# Designing a nanobody against an archaeal eL8/eL30-family protein

The target is a ribosomal protein eL8/eL30/eS12/Gadd45 domain-containing protein from a Candidatus Woesearchaeota archaeon.

Target sequence: MVAITTVIKDKKKLVFGKAETLRILKEGKLAEVFLTTNLNDKESYKRLAALTDTKVNVIKQTNDELGALCRKPYAISIIGLKK

Starting nanobody, numbered sequentially along the chain: QVQLQESGGGLVQAGGSLRLSCAASGSTSSIDIMGWYRQAPGKEREFVAGIFSNGRTNYADSVKGRFTISRDNAKNTVYLQMNSLKPEDTAVYYCAVVVTTSDSDSDGDPGFTIYWGQGTQVTVSS

Computed backbone of the complex, before any changes:
């Protein structure tokens, strides 16, 4: 399991948030998605990711904690890593 | 608002072939991704194959080289050609489609819905 703190250091390939991550995921251009522990309905996201050849990592952080780690003034429920 | 009807399942001997079809009806103008999952008795539902609207495909490792997914966008129908079938392929096969409902951040919703078919039984005997 890759630590989220390591992943967020490579900002060039990151996509933040549900809407933008979904947009890129639908094009088959995501390598990996990171789901926060308090995200509702993680199974739907896991199934969507499988359809799009995207690796799924459920991280231990909540959306508030992930937002803080990314130094954003808002909560972040999902991060994507582009191919 | 999307209804899915699978067909083409049945009983076949090992080494045989089947072709599954899944027709989508209803509010189908925004179907982005179509695919197939399967569930064997006592197991979790697992991914089989997916196809993007642009024709790109993705397969589970266990079916690569044996199964081919295709879609007919005019008919909103996805197909799964299953060749070289094994007893391990025995399962209920479910069609899945992904419809985007909104891609605007202003709405705060997830932006997608996955619709599931009722399933079609595939049984592969040795």
């Amino acid at each position: 399991m890759v630590a989220i703190t390591t992943v967020i250091k490579d900002k060039k390939k990151l996509v933040f948030g549900k809407a933008e991550t979904l947009r890129i995921l639908k094009e088959g251009k995501l390598a990996e998605v990171f789901l926060t522990t308090n995200l509702n309905d993680k199974e739907s996201y896991k199934r969507l990711a499988a359809l799009t050849d995207t690796k799924v990592n459920v991280i231990k952080q909540t959306n508030d904690e992930l937002g803080a780690l990314c130094r954003k003034p808002y909560a972040i429920s999902i991060i994507g890593l582009k191919k | 608002q999307v209804q899915l009807q699978e067909s083409g399942g049945g009983l076949v001997q090992a080494g045989g072939s089947l072709r599954l079809s899944c027709a989508a009806s209803g509010s189908t103008s925004s179907i982005d991704i179509m695919g197939w999952y399967r569930q064997a008795p006592g197991k979790e539902r697992e991914f089989v194959a997916g196809i993007f609207s642009n024709g790109r495909t993705n397969y589970a490792d266990s079916v690569k080289g044996r199964f081919t997914i295709s879609r007919d966008n005019a008919k909103n129908t996805v197909y799964l050609q299953m060749n070289s079938l094994k007893p391990e392929d025995t399962a209920v096969y479910y069609c899945a489609v992904v419809v985007t409902t909104s891609d605007s951040d202003s709405d705060g919703d997830p932006g997608f819905t996955i619709y599931w078919g009722q399933g079609t039984q595939v049984t592969v005997s040795s």

Every structure and outcome here comes from computational prediction, with nothing measured in the lab.

## CDR3 beside the target's K26 and K18

What does T100L do in the nanobody's CDR3? It is predicted to improve binding, and this design becomes the parent. Threonine and leucine both rest against the target's K26, but the greasier leucine may better suit the lysine's hydrocarbon stem. The binder's N54 also gains a hydrogen bond to the target's E27 backbone, and its P110 meets the target's D41.

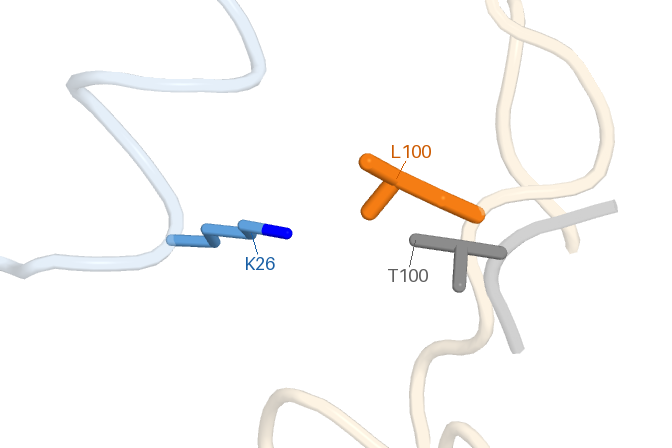
T100L beside the target's K26, with the old side chain in gray, the new one in orange and target residues in blue. The close-ups each come from a single predicted structure, whose polar contacts are dashed; only those that persist from model to model count as bonds in the text.

Does D105G, farther along CDR3, make a difference? It is predicted to be harmless but no help, so the parent stays. The aspartate only grazes the target's K18 and A19, and glycine still brushes K18. In this parent the side chain seems to have little to lose.

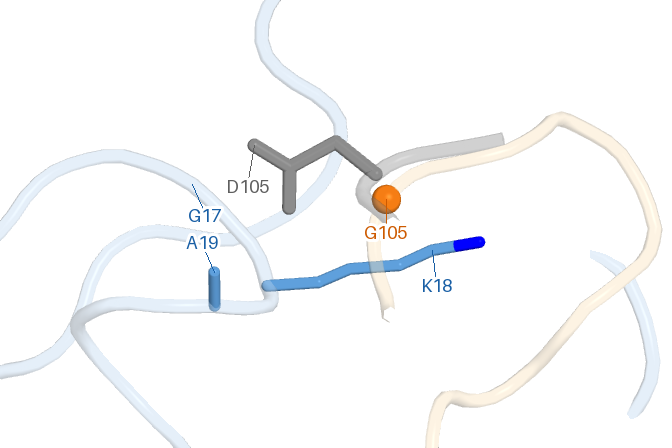
D105G with the target's G17, K18 and A19.

## The CDR loops across the helical face

How does R56S/S106Y/G111F/F112Y fare? It is a far poorer predicted binder. In CDR2, serine gives up the arginine's hydrogen bond to the target's G28 backbone, while in CDR3, Y106 loses the backbone bond to the target's K18. The parent's F112 nestles among the target's L22, S44, Y45 and L48. Its replacement keeps L48 and bonds to the S44 backbone, as F111 takes over L22 and Y45. Crowding by the two rings is plausible, but no single mutation can be blamed.

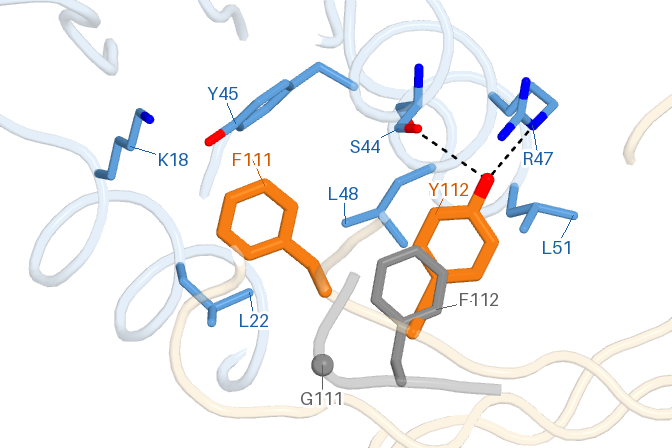
F112Y and G111F near the target's L22, S44, Y45 and L48, with the old binder overlaid on the new pose.

What about G50Y/F52L/D103E/F112L? The calculation strongly disfavors it and finds no reliable binding arrangement. In the parent, CDR2's F52 lies across the target's K26, E27, G28 and T52. Shrinking both F52 and F112 removes broad aromatic surfaces, and tyrosine may not fit where G50 skims the target's L51. D103 has no lasting contact to lose.

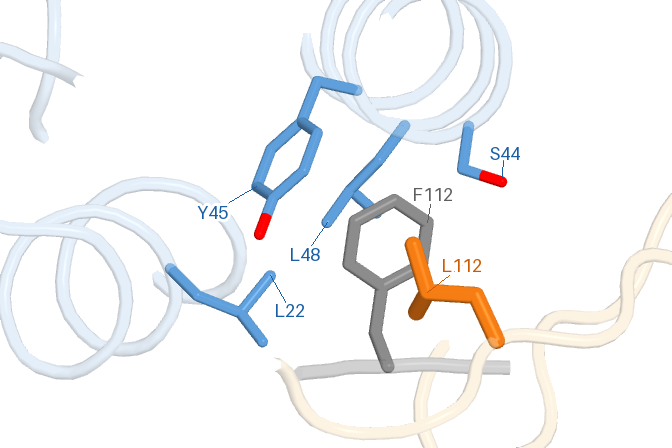
F112L with the target's L22, S44, Y45 and L48.

Where does D32Y/G35A/S104R/S106Y lead? It is predicted to impair binding severely, leaving the complex too uncertain to read new contacts. CDR1's D32 forms a salt bridge with the target's K26 that tyrosine cannot make, and S106 has its backbone bond to the target's K18. G35 and S104 make no steady contact, so any harm there could be indirect.

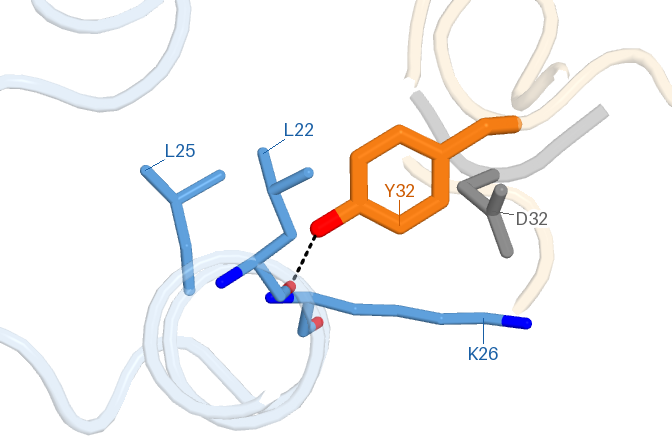
D32Y with the target's L22, L25 and K26.

What happens with G35F/R56D/L100M/G111F? The set is predicted to be very harmful, and the model cannot place the binder convincingly. It alters R56, beside the target's G28, and L100, against its K26. Replacing two glycines with phenylalanines could strain the nanobody, while D56 might repel the target's E27, though these remain guesses.

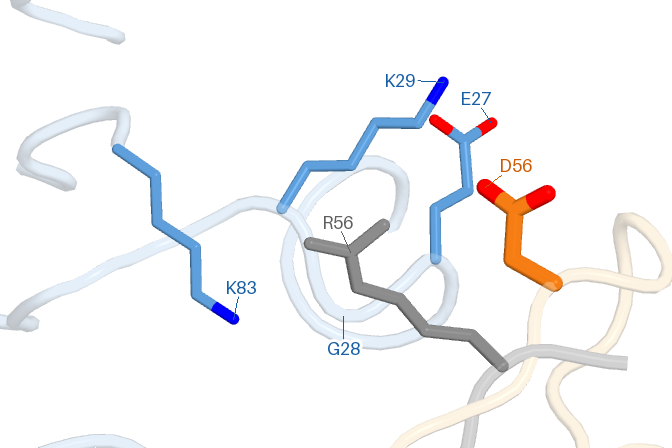
R56D with the target's E27, G28, K29 and K83.

And G50F/V98W/D109K/F112Y? This is predicted to destabilize the complex greatly, again without a trustworthy pose. The parent's V98 and F112 both touch the target's L48, where larger side chains may not fit. D109K also puts a positive charge on a residue whose backbone bonds to the target's K18, itself positive.

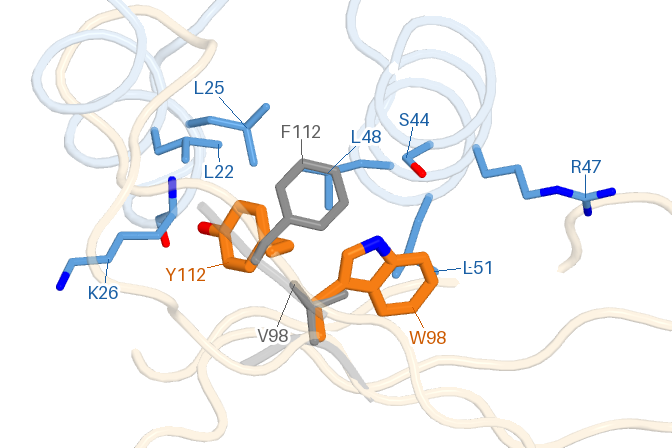
F112Y and V98W near the target's L22, S44, L48 and L51, with the variant overlaid on the earlier design's pose.

## CDR1 and the middle of CDR3

Does I33V in CDR1 matter? The predicted binding is essentially unchanged, and the mutation is not kept. Valine touches the target's T52 just as isoleucine does, suggesting that either branched hydrophobic side chain will serve.

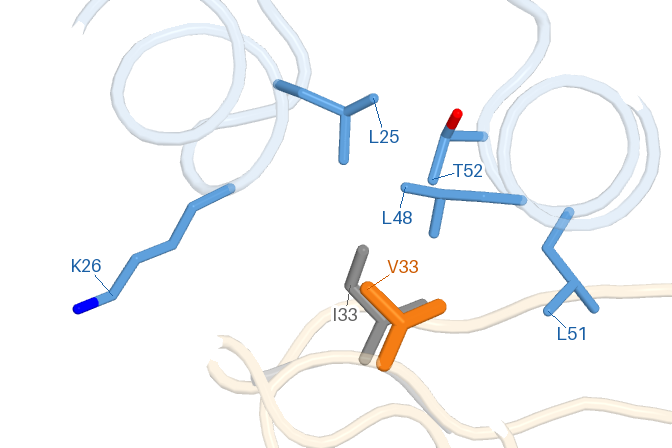
I33V with the target's K26, L48, L51 and T52.

How does P110H in CDR3 compare? The calculation rates it about level with the parent, which stays. Both residues lie against the target's D41 and Y45. Histidine adds a hydrogen bond to D41 but loses the one between the proline's backbone and Y45, which looks like an even trade.

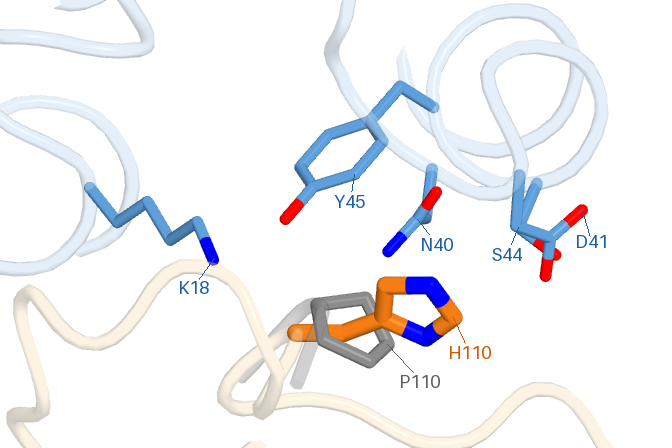
P110H with the target's N40, D41 and Y45.

What comes of I33V/R56L/S106R/D109G? It is a better predicted binder and becomes the parent. R106 exchanges serine's backbone bond to the target's K18 for a salt bridge with its D64 and contact with its A75. G109 keeps the backbone bond to K18. The loop appears to resettle, as the binder's S104 now bonds to K18 and its D105 reaches the target's N63 and I76.

Meanwhile V33 adds the target's K26 and L51 to its T52 contact. L56 loses the bond to the target's G28 but removes a positive charge near its K83. I33V alone changed little, which points toward the other mutations or the combination without singling one out.

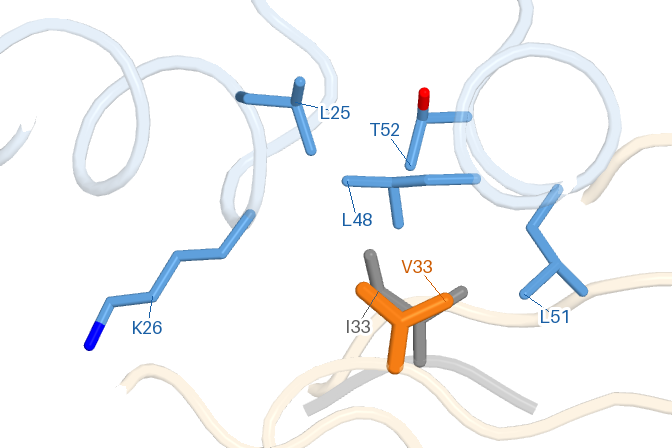
I33V with the target's K26, L48, L51 and T52.

What is the effect of D32S in CDR1? It is predicted to stabilize the complex and is carried forward into the parent. Serine stays against the target's K26 but gives up the salt bridge, so the contacts do not explain the gain. Exposed salt bridges compete with water, and this one may have been worth little.

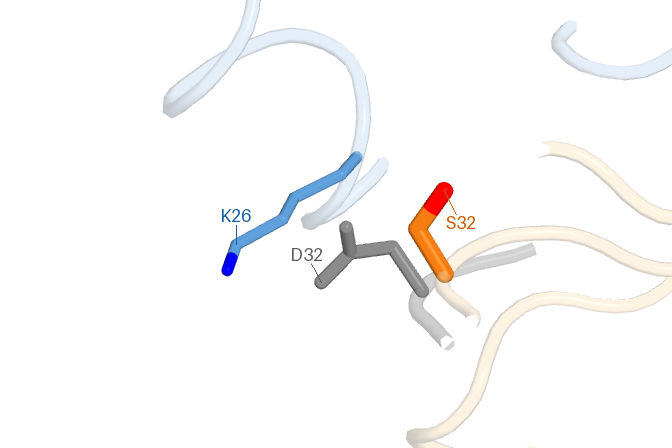
D32S beside the target's K26.

## The CDR3 loop and its neighbors

What does D105G do in this parent? It is predicted to impair binding. D105 now sits among the target's G17, K18, I76 and S77, with hydrogen bonds to the K18 and S77 backbones, the S77 side chain and, through its own backbone, N63. Glycine retains only a glancing touch on K18. The same mutation was harmless earlier, probably because the aspartate had not yet settled into this site.

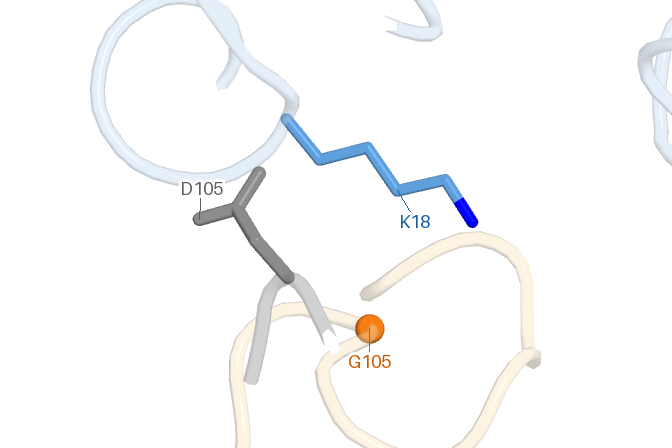
D105G near the target's K18, with the old binder overlaid on the new pose.

How is G108D, also in CDR3, received? The calculation disfavors it. The glycine's backbone hydrogen-bonds to both the backbone and side chain of the target's N40, whereas aspartate only skirts the target's K18 and D41. That close approach may depend on having no side chain, and a negative charge near D41 could add to the cost.

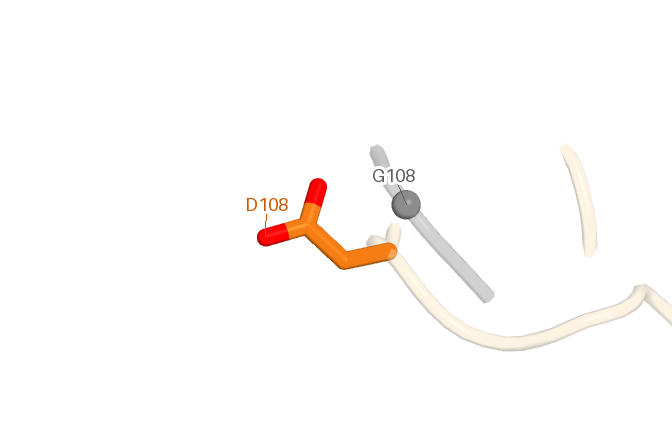
G108D, with the old binder overlaid on the new pose and no target residue close enough to draw.

What follows from L56A/L100F/D105P/F112A? The set is predicted to be very harmful, and no dependable pose emerges. Proline cannot supply D105's polar side chain, and alanine removes the F112 ring from the target's hydrophobic patch. L100, now against the target's L22, grows bulkier, while L56 has little contact to lose. Given the preceding result at 105, that position probably accounts for part of the drop.

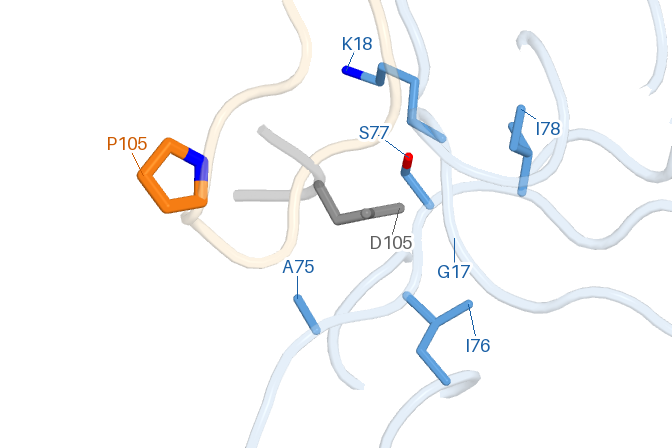
D105P near the target's G17, K18, I76 and S77, with the variant overlaid on the earlier design's pose.

Where does D107P leave the design? It is a poorer predicted binder. D107 holds the target's K18 through a salt bridge and a backbone hydrogen bond, while proline makes no lasting contact. Losing the charge and constraining the CDR3 backbone could both contribute.

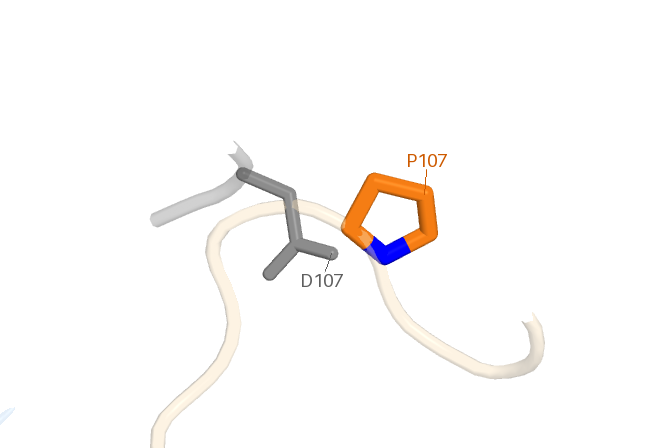
D107P, with the old binder overlaid on the new pose and no target residue near enough to show.

How about F52Y/S104T/D105L/P110Y? It is predicted to destabilize the complex sharply. Y52 gains a hydrogen bond to the target's T52 backbone but leaves its K26 and E27. T104 and L105 lose steady contact altogether, and Y110 touches the target's A19 instead of D41 and Y45. CDR3 appears displaced, though the mutations' shares cannot be separated.

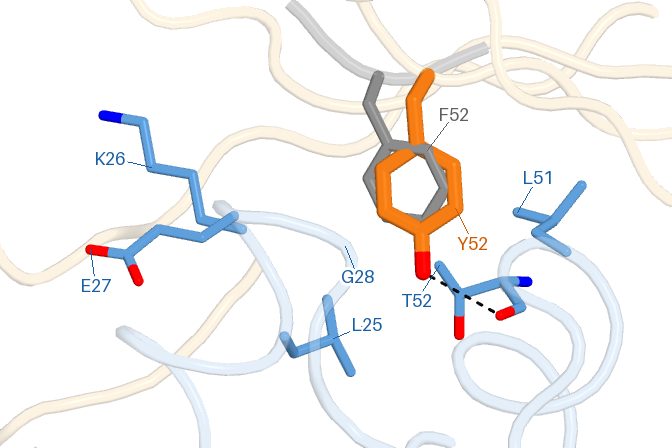
F52Y with the target's K26, E27, G28 and T52.

What does S104G do? It is predicted to impair binding greatly. The serine's backbone bond to the target's K18 disappears, the binder's D103 leaves K18, and its D105 loses the target's G17 and N63. Glycine has the same backbone groups, so the likely cause is a change in the loop's shape or flexibility.

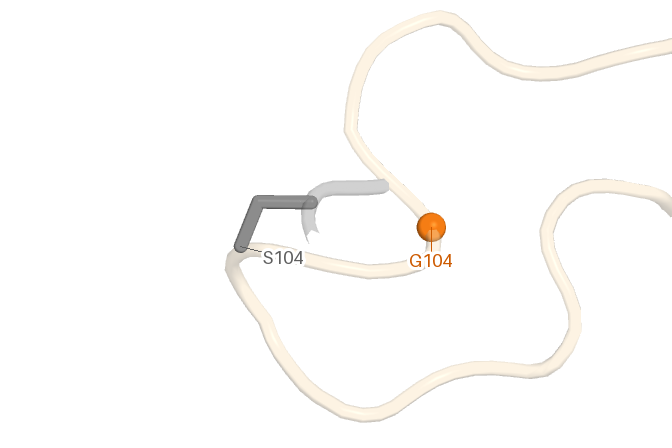
S104G, with the old binder overlaid on the new pose and no target residue within drawing range.

How does D105Y turn out? It is strongly disfavored by the calculation. Tyrosine lies against the target's K18 and A19 but makes none of the aspartate's hydrogen bonds, and the binder's S104 and D107 lose their backbone bonds to K18. As with glycine, the site seems to miss a compact hydrogen-bond acceptor, and the ring may also push the loop aside.

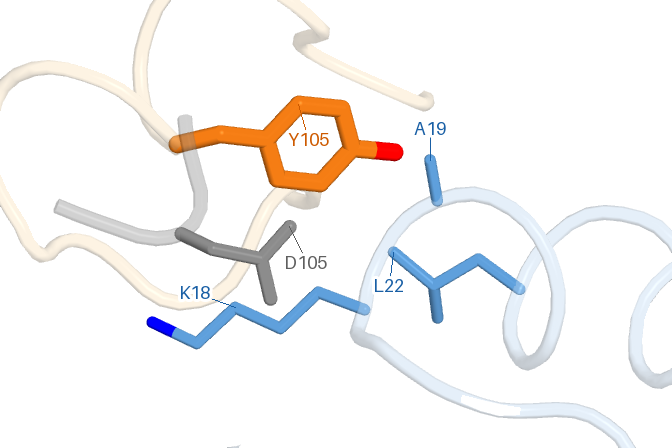
D105Y near the target's K18, A19 and L22, with the old binder overlaid on the new pose.

What about R106W? It is a much poorer predicted binder. Arginine's salt bridge with the target's D64 is lost, and tryptophan finds no steady partner. The binder's S32 and D103 also leave the target's K26 and K18, respectively, suggesting that this charge pair helps position the wider interface.

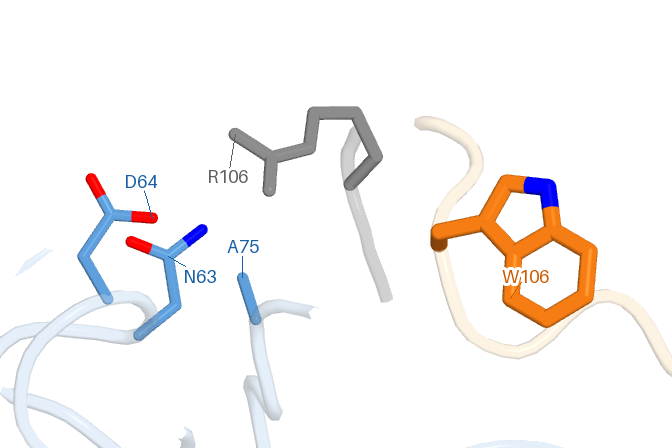
R106W with the target's N63, D64 and A75.

## The interface as a whole

The best design carries D32S/I33V/R56L/T100L/S106R/D109G and is a far better predicted binder than the starting nanobody, with a confidently modelled interface.

Final sequence: QVQLQESGGGLVQAGGSLRLSCAASGSTSSISVMGWYRQAPGKEREFVAGIFSNGLTNYADSVKGRFTISRDNAKNTVYLQMNSLKPEDTAVYYCAVVVLTSDSDRDGGPGFTIYWGQGTQVTVSS

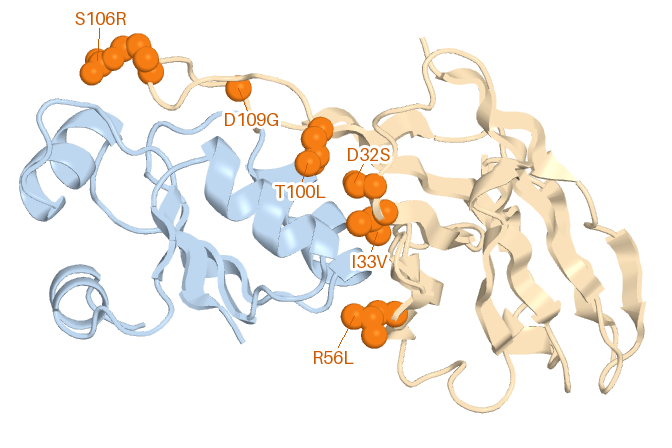
The final complex, with the target in pale blue, the binder in pale orange and side chains that differ from the start as orange spheres.

The predictions favor nonpolar side chains against the target's helices. The binder's V33, F47, V98, L100 and F112 cover the target's L22, Y45, L48 and L51, with framework Y37 and W116 against its R47 and F52 across its K26 to G28. Leucine beats threonine at 100. Every design altering F52 or F112 falls far behind, although neither was changed alone. At 32, small neutral serine is preferred to aspartate despite the neighboring target lysine.

The calculation also favors a precisely shaped, polar CDR3. That means serine at 104 with its backbone facing the target's K18, aspartate at 105 for the site around the target's S77, arginine at 106 for its D64, aspartate at 107 for K18 and glycine at 108 against its N40. Once the loop is seated, the predictions argue against glycine at 104 or 105, large aromatics at 105 or 106, proline at 107 and aspartate at 108.